# Mutating a nanobody against flagellin

The target is flagellin from Sphingomonadales, possibly a single domain of it: MLAFTDPREAYRRSEIEARIQGIGDPGELVRICIEQVVGGLGLALITNKRPDPAARSKALSRALSALIALEMGVDQSAPLAPALMQLYGAAKRSILDSVISFDSEMLGRVRADFVEIGRTLKNA

The starting nanobody, numbered sequentially rather than by an antibody scheme, is: QVQLQESGGGLVQPGGSLRLSCAASGTTVSLLAMGWYRQAPGKERELVASILLKTITNYAESVEGRFTISRDNVKNTLYLQMNSLKPEDTAMYYCRDEITKSWGQGTQVTVSS

The predicted pose of the binder on its target:
Amino acid sequence: MLAFTDPREAYRRSEIEARIQGIGDPGELVRICIEQVVGGLGLALITNKRPDPAARSKALSRALSALIALEMGVDQSAPLAPALMQLYGAAKRSILDSVISFDSEMLGRVRADFVEIGRTLKNA
Amino acid sequence: QVQLQESGGGLVQPGGSLRLSCAASGTTVSLLAMGWYRQAPGKERELVASILLKTITNYAESVEGRFTISRDNVKNTLYLQMNSLKPEDTAMYYCRDEITKSWGQGTQVTVSS
């Protein structure tokens, strides 16, 4: 754990902290986290053409933090829980692997999956 | 709002196969997160298979290796391919959209000699 005792505390110190503070609806928190995964991966992918190691690291960290929050929010009794844990786990592993060896193709596929999720949640 | 209609059930001998279909319609149809459930007489409804996106699938232990869930986004249809059917698979089968919590009406599968 970073300097925080609660995963939500680590998340509250991120650039999306102000957006989360006003949310009473768990579904809205999920939508915000999905947007942060998409945005963080998008910013990281830009560095493939305009190298910026600090920006890449920050972008990947933002996506990873959002995935940790999504994972913590999974209702383990829900029918989709195993599928969601598999999705979030695979995405986290893809990000961590890219810290060592950046794989823009893999991260692009991960981002596309979360774009589809975000689009579906907005339409629902 | 999504509406779901199952089809493809019927009577089959042990060892046989059936393919169930779940046609989705409504204002905004995505099939992002779908499940197949079944309910035998006197038992609780149980999850049989689920699919998230196109490729993340999960199965009940009792059907793993025999059943395959899939979806066709062009036809807005969810499928359950059921092979090596056993009498224990006899149940009413339902599809569910896990985002909207919508249920279909069900289709009966009966596995009997």
């Amino acid at each position: 754990m970073l300097a925080f005792t609660d995963p939500r505390e680590a998340y509250r110190r991120s650039e999306i902290e102000a957006r989360i503070q006003g949310i009473g609806d768990p579904g809205e928190l999920v939508r915000i986290c999905i947007e942060q995964v998409v945005g963080g991966l998008g910013l990281a992918l830009i560095t493939n053409k305009r190298p910026d190691p600090a920006a890449r690291s920050k972008a990947l960290s933002r996506a990873l933090s959002a995935l940790i929050a999504l994972e913590m929010g999974v209702d383990q009794s829900a029918p989709l829980a195993p599928a969601l844990m598999q999705l979030y786990g695979a995405a986290k592993r893809s990000i961590l692997d890219s810290v060592i060896s950046f794989d823009s193709e893999m991260l692009g596929r991960v981002r596309a999956d979360f774009v589809e999720i975000g689009r579906t949640l907005k339409n629902a | 709002q999504v509406q779901l209609q199952e089809s493809g059930g019927g009577l089959v001998q042990p060892g046989g196969s059936l393919r169930l279909s779940c046609a989705a319609s409504g204002t905004t149809v995505s099939l992002l997160a779908m499940g197949w459930y079944r309910q035998a007489p006197g038992k609780e409804r149980e999850l049989v298979a689920s699919i998230l996106l196109k490729t993340i699938t999960n199965y009940a232990e009792s059907v793993e290796g025999r059943f395959t869930i899939s979806r066709d986004n062009v036809k807005n249809t969810l499928y359950l391919q059921m092979n090596s059917l056993k009498p224990e698979d006899t149940a009413m089968y339902y599809c569910r959209d896990e985002i909207t919590k919508s249920w279909g009406q069900g289709t009966q599968v009966t596995v009997s000699s």

All structures and binding changes here are computed predictions, not laboratory observations.

## Step 1: I99F

Problem: Could I99F give the binder a tighter hold on the target?

Solution: No, the predicted hold is looser. In CDR3, I99 only grazes target A124, while the larger phenylalanine lies against target T120 and L121. However, binder T28 loses target N123, which may offset the gain.

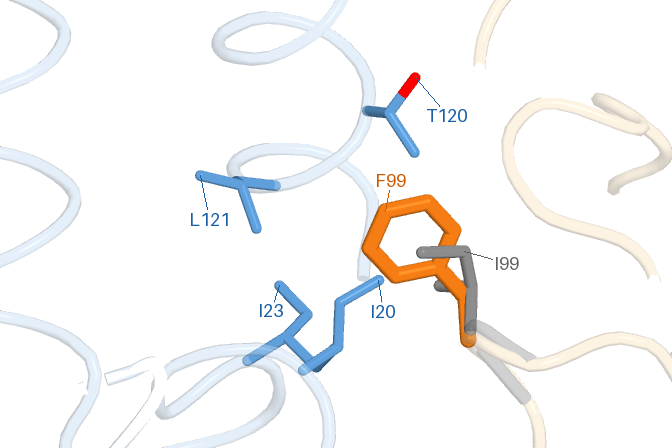
I99F near target T120 and L121, with the old binder overlaid on the new pose (old side chain gray, new orange, target residues blue). Each close-up shows one of several predicted models, with close polar atoms joined by dashes; the text follows the consensus of the predictions, so the two can differ.

## Step 2: L53N

Problem: True or false: L53N would cost the binder some of its binding.

Solution: True, much of the predicted binding is lost. CDR2's L53 rests against target L87 and D113, and with asparagine the model finds no reliable pose. A polar amide is probably a poor partner for the target's leucine.

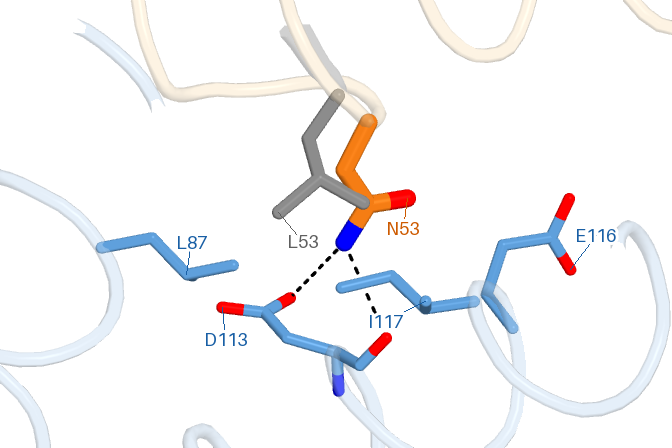
L53N with target L87, D113, E116 and I117.

## Step 3: L32N

Problem: Would L32N be considered an affinity-maturing change?

Solution: No, it erodes predicted affinity. CDR1's L32 nestles against target E116, I117 and T120. Asparagine hydrogen-bonds to E116 and T120 but gives up I117, while binder A33 and L53 lose target L80 and L87, respectively. The hydrogen bonds apparently cannot repay the lost hydrophobic contact.

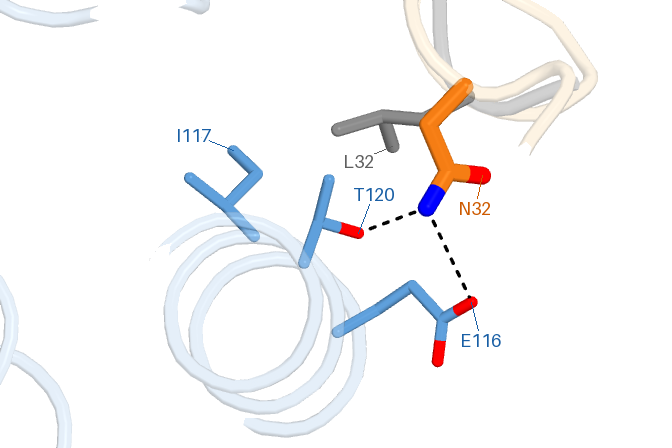
L32N with target E116, I117 and T120.

## Step 4: A33V

Problem: Is A33V harmful or helpful to the complex?

Solution: It is predicted to be very harmful. CDR1's A33 sits against target L80, and valine leaves the binder's placement uncertain. There may be no room for a branched side chain.

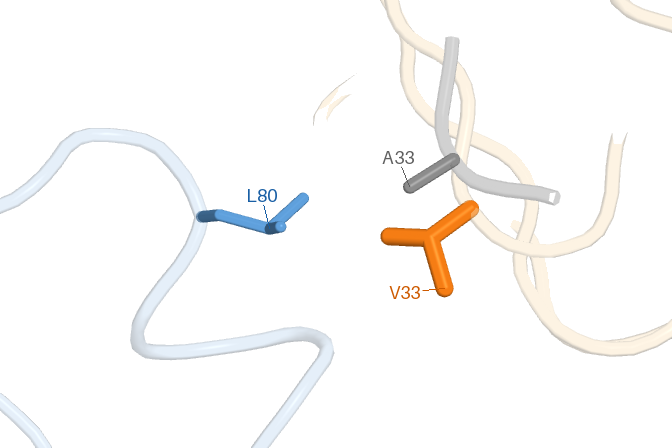
A33V with target L80.

## Step 5: T28I+L53R

Problem: Could T28I+L53R tighten the binder's grip?

Solution: No, the modelled grip is far looser. CDR1's T28 normally meets target N123, and L53 meets target L87 and D113, but the double mutant has no dependable pose. Neither mutation can be blamed alone.

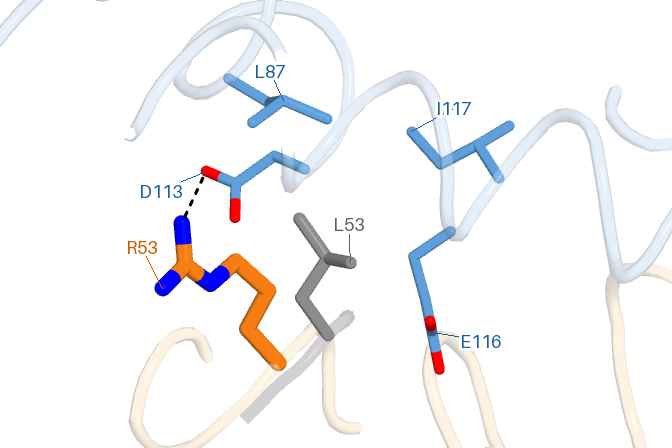
L53R with target L87, D113, E116 and I117.

## Step 6: L53G+T57I

Problem: True or false: L53G+T57I would weaken binding.

Solution: True, computed binding drops sharply. Glycine removes the side chain that meets target L87 and D113, while CDR2's T57 only brushes target Q86 to begin with. The missing leucine is a plausible cause, but the pose is unresolved and the mutations come together.

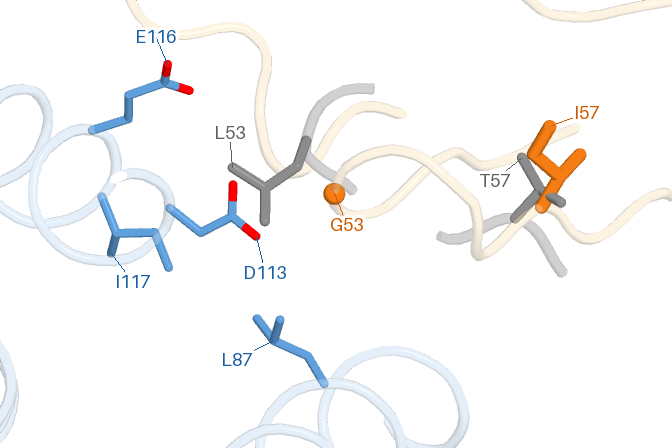
L53G+T57I with target L87, D113, E116 and I117.

## Step 7: L53H

Problem: Would L53H mature the binder's affinity?

Solution: No, predicted affinity falls steeply. Histidine hydrogen-bonds to target D113 but abandons target L87. Binder K54 gains a salt bridge to D113 and binder N58 a hydrogen bond to the backbone of target A83, while binder L32 loses target E116. Again, polar gains seem a poor trade for hydrophobic contact.

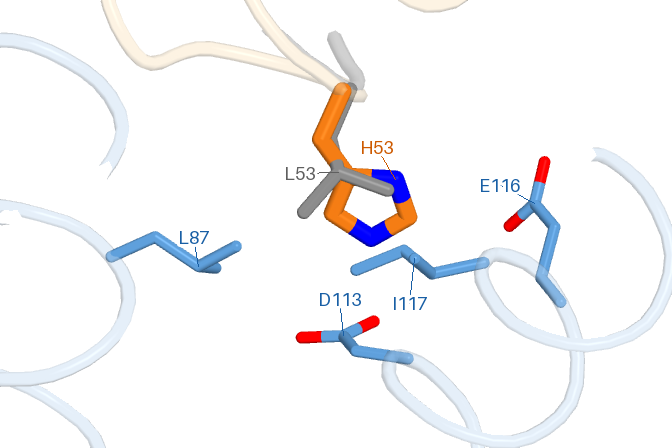
L53H with target L87, D113, E116 and I117.

## Step 8: A33G

Problem: Does A33G harm or help the complex?

Solution: It is predicted to help, and the variant becomes the current lead. Glycine only skims target L80, but CDR3's E98 now reaches target P79 as well as L80. Removing the methyl group may let the surfaces settle together, which fits valine's poor showing.

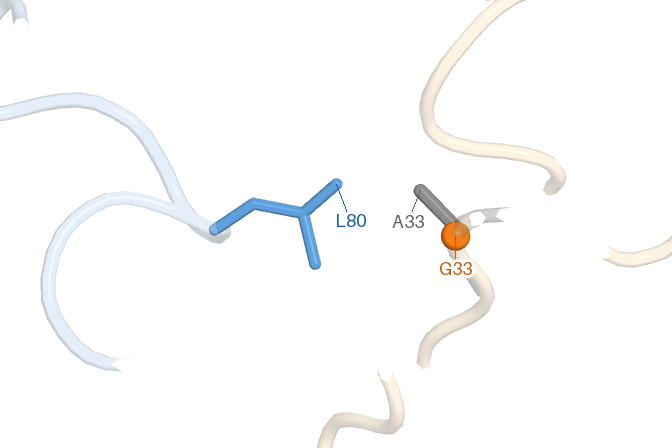
A33G with target L80.

## Step 9: S30T+L53R

Problem: Could S30T+L53R give the current lead a firmer hold?

Solution: No, the expected hold is much weaker. In CDR1, threonine keeps serine's contact with target T120 and adds A124. Arginine forms a salt bridge with target D113 and touches I117, but surrenders leucine's contacts with L87 and E116.

Elsewhere, binder N58 gains target P82, T28 loses target N123, and both L32 and R71 lose target E116, the latter a salt bridge. Pairing charges does not rescue this combination.

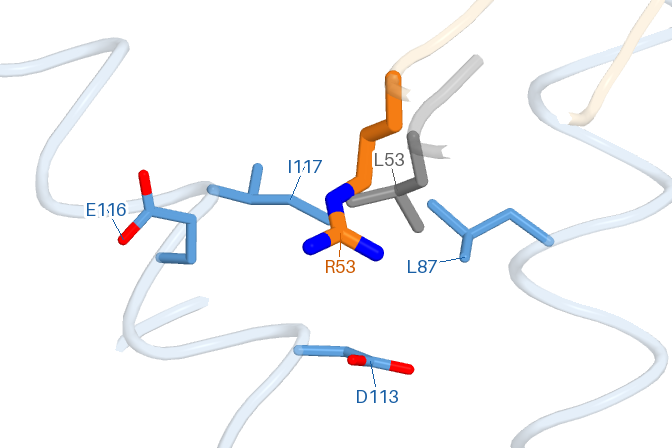
L53R with target L87, D113, E116 and I117.

## Step 10: L53H

Problem: True or false: L53H would cost binding with A33G in place.

Solution: True, predicted binding declines. Histidine hydrogen-bonds to target D113 and touches E116 and I117, but again lets go of L87. Binder L32, L52 and K54 gain target L121, L80 and D113, respectively, while the three contacts lost elsewhere in step 9 vanish here too. No replacement at position 53 shows a contact with target L87, suggesting that it matters.

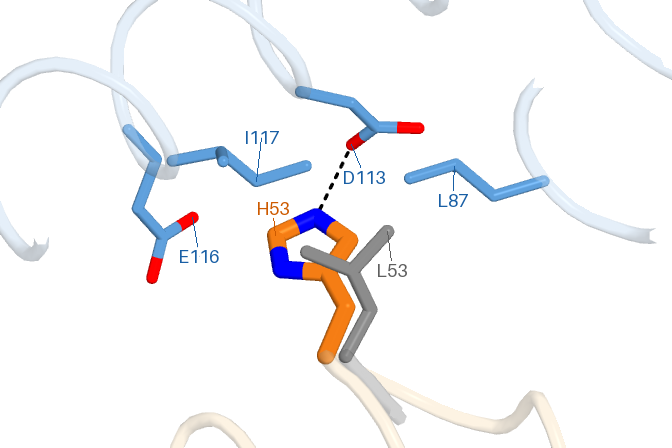
L53H with target L87, D113, E116 and I117.

## Step 11: I56K

Problem: Would I56K count as affinity maturation?

Solution: No, modelled affinity erodes badly. CDR2's I56 covers target A83, Q86 and L87, and the lysine variant cannot be placed convincingly. This largely nonpolar patch probably offers little to compensate a buried charge.

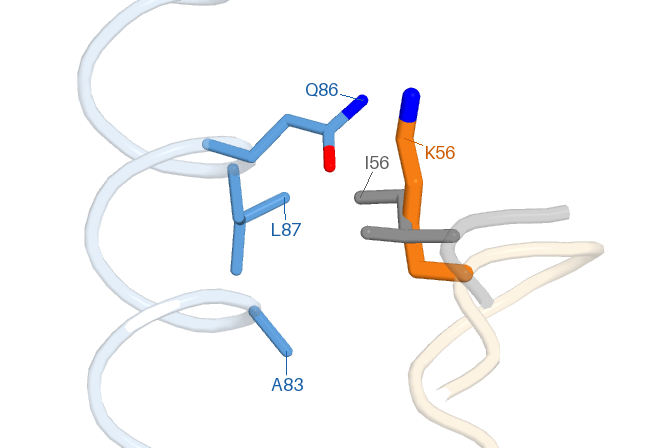
I56K with target A83, Q86 and L87.

## Step 12: V29T+I99F

Problem: Is V29T+I99F harmful or helpful?

Solution: Helpful, the model predicts, so both mutations join the current lead. Position 29 in CDR1 makes no lasting target contact either way. I99 touches target T120, and phenylalanine adds L121, a natural hydrophobic partner. Binder L53 trades target E116 for I117, S30 loses target T120, and R71 loses its salt bridge to E116.

Since I99F alone lowers predicted binding in step 1, its value may depend on A33G, V29T or both. V29T could also supply the gain itself.

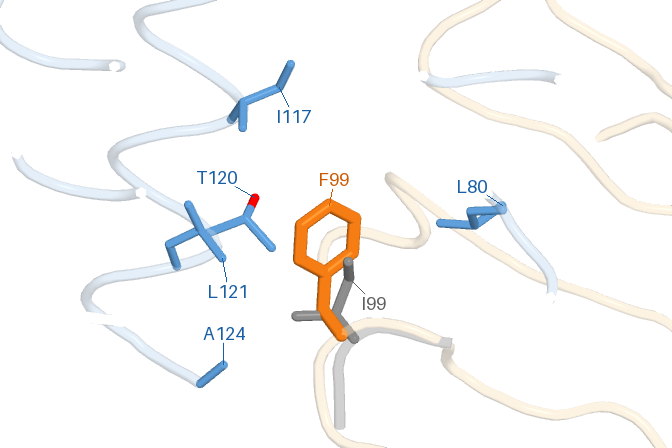
I99F with target L80, I117, T120, L121 and A124.

## Step 13: T28A+E98Q

Problem: Could T28A+E98Q strengthen the hold on the target?

Solution: No, the predicted hold is far weaker, with no trustworthy pose. Alanine shortens the side chain that meets target N123, and glutamine neutralizes the one lying against target P79 and L80. Neither target residue beside E98 is charged, so the contacts do not reveal why that charge would matter, or which mutation is responsible.

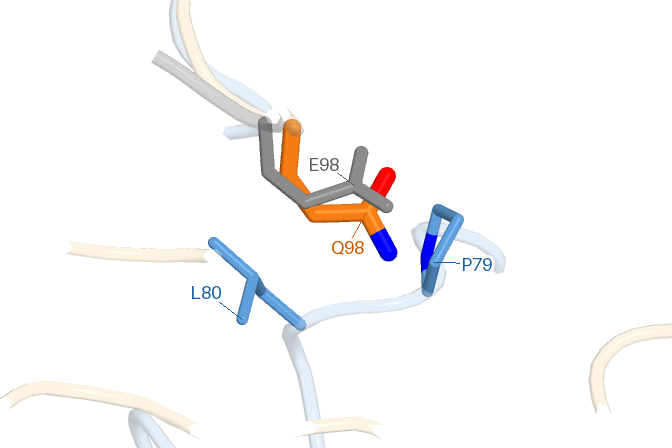
E98Q with target P79 and L80.

## Step 14: G33K

Problem: True or false: G33K would sacrifice some binding.

Solution: True, and the computed loss is large. Glycine sits lightly against target L80, whereas lysine yields no credible pose. A long, charged side chain likely crowds this spot.

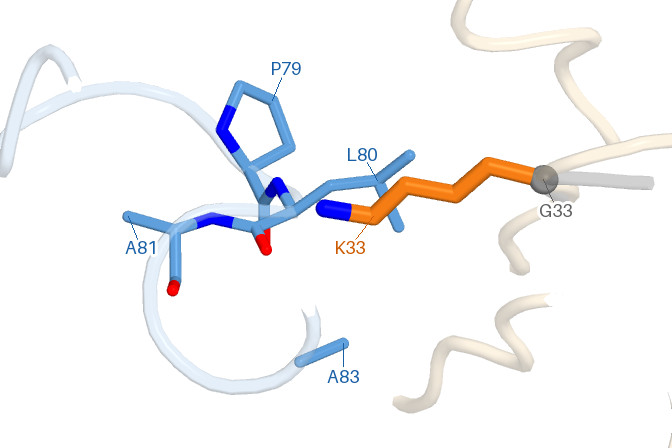
G33K overlaid on the earlier design's pose, with target P79, L80, A81 and A83.

## Step 15: K101N

Problem: Would K101N be an affinity-maturing mutation?

Solution: No, predicted affinity falls a long way. Neither residue at this CDR3 position touches the target consistently, so the contacts do not explain the drop. An effect on loop shape is one possibility.

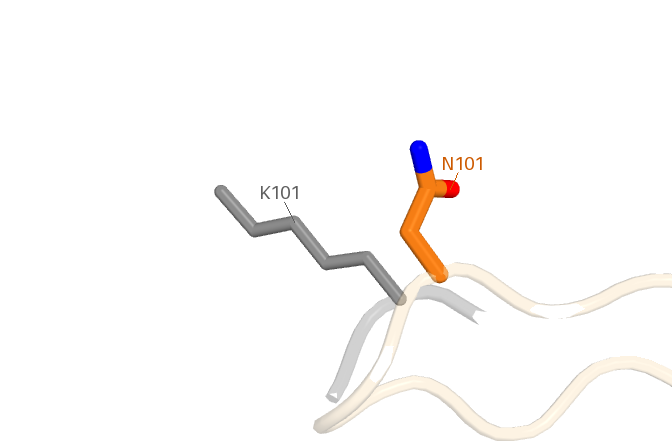
K101N, with no target residue close enough to draw.

## Step 16: G33M

Problem: Would G33M hurt or help the complex?

Solution: It is expected to hurt considerably, and the pose becomes uncertain. Methionine's hydrophobicity could suit target L80, which glycine only just reaches, yet it fares poorly, like valine and lysine. Size is the likely common problem.

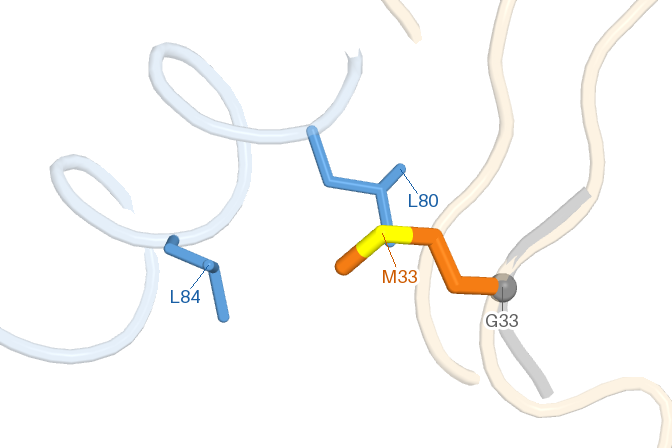
G33M overlaid on the earlier design's pose, with target L80 and L84.

## Step 17: T55D

Problem: Could T55D give the binder a tighter hold?

Solution: Yes, the predicted hold is tighter, and T55D enters the current lead. Neither threonine nor aspartate at this CDR2 position keeps a target contact, so the interface offers no direct explanation. Aspartate might stabilize the loop.

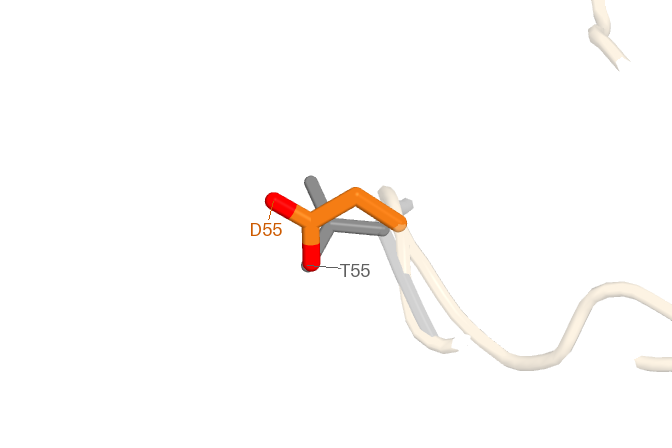
T55D, with no target residue close enough to draw.

## What this target wants

The best design carries V29T+A33G+T55D+I99F and is predicted to bind far better than the start, with a confidently modelled interface.

Its sequence is: QVQLQESGGGLVQPGGSLRLSCAASGTTTSLLGMGWYRQAPGKERELVASILLKDITNYAESVEGRFTISRDNVKNTLYLQMNSLKPEDTAMYYCRDEFTKSWGQGTQVTVSS

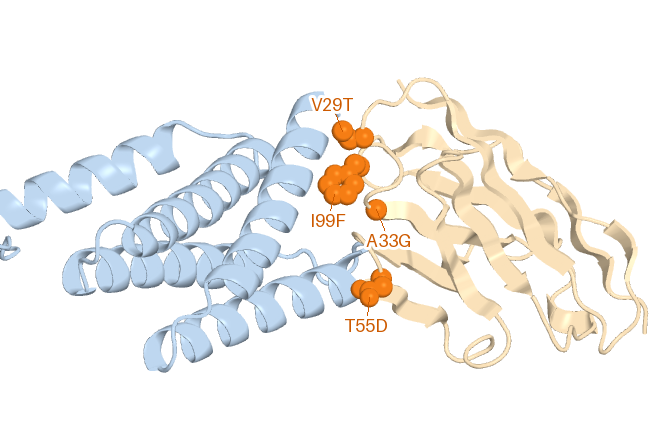
The final complex, with the target pale blue, the binder pale orange and side chains that differ from the start as orange spheres.

The predictions favor hydrophobic side chains against the target's helices. In CDR2, L52 covers target A83, L84 and L87, L53 covers L87, D113 and I117, and I56 covers A83, Q86 and L87. CDR1's L32 meets target E116, I117 and T120.

Around this core, framework L47 touches target P79. In CDR3, E98 meets target P79 and L80, F99 meets T120 and L121, and T100 reaches A124. Phenylalanine at 99 is favored only in the company of G33 and T29.

The predictions also favor glycine at binder position 33, facing target L80, along with D55 and K101, whose roles remain unexplained. They disfavor bulk at 33 and polar or charged replacements at 32, 53 and 56, even where these form hydrogen bonds or salt bridges with the target's acidic residues.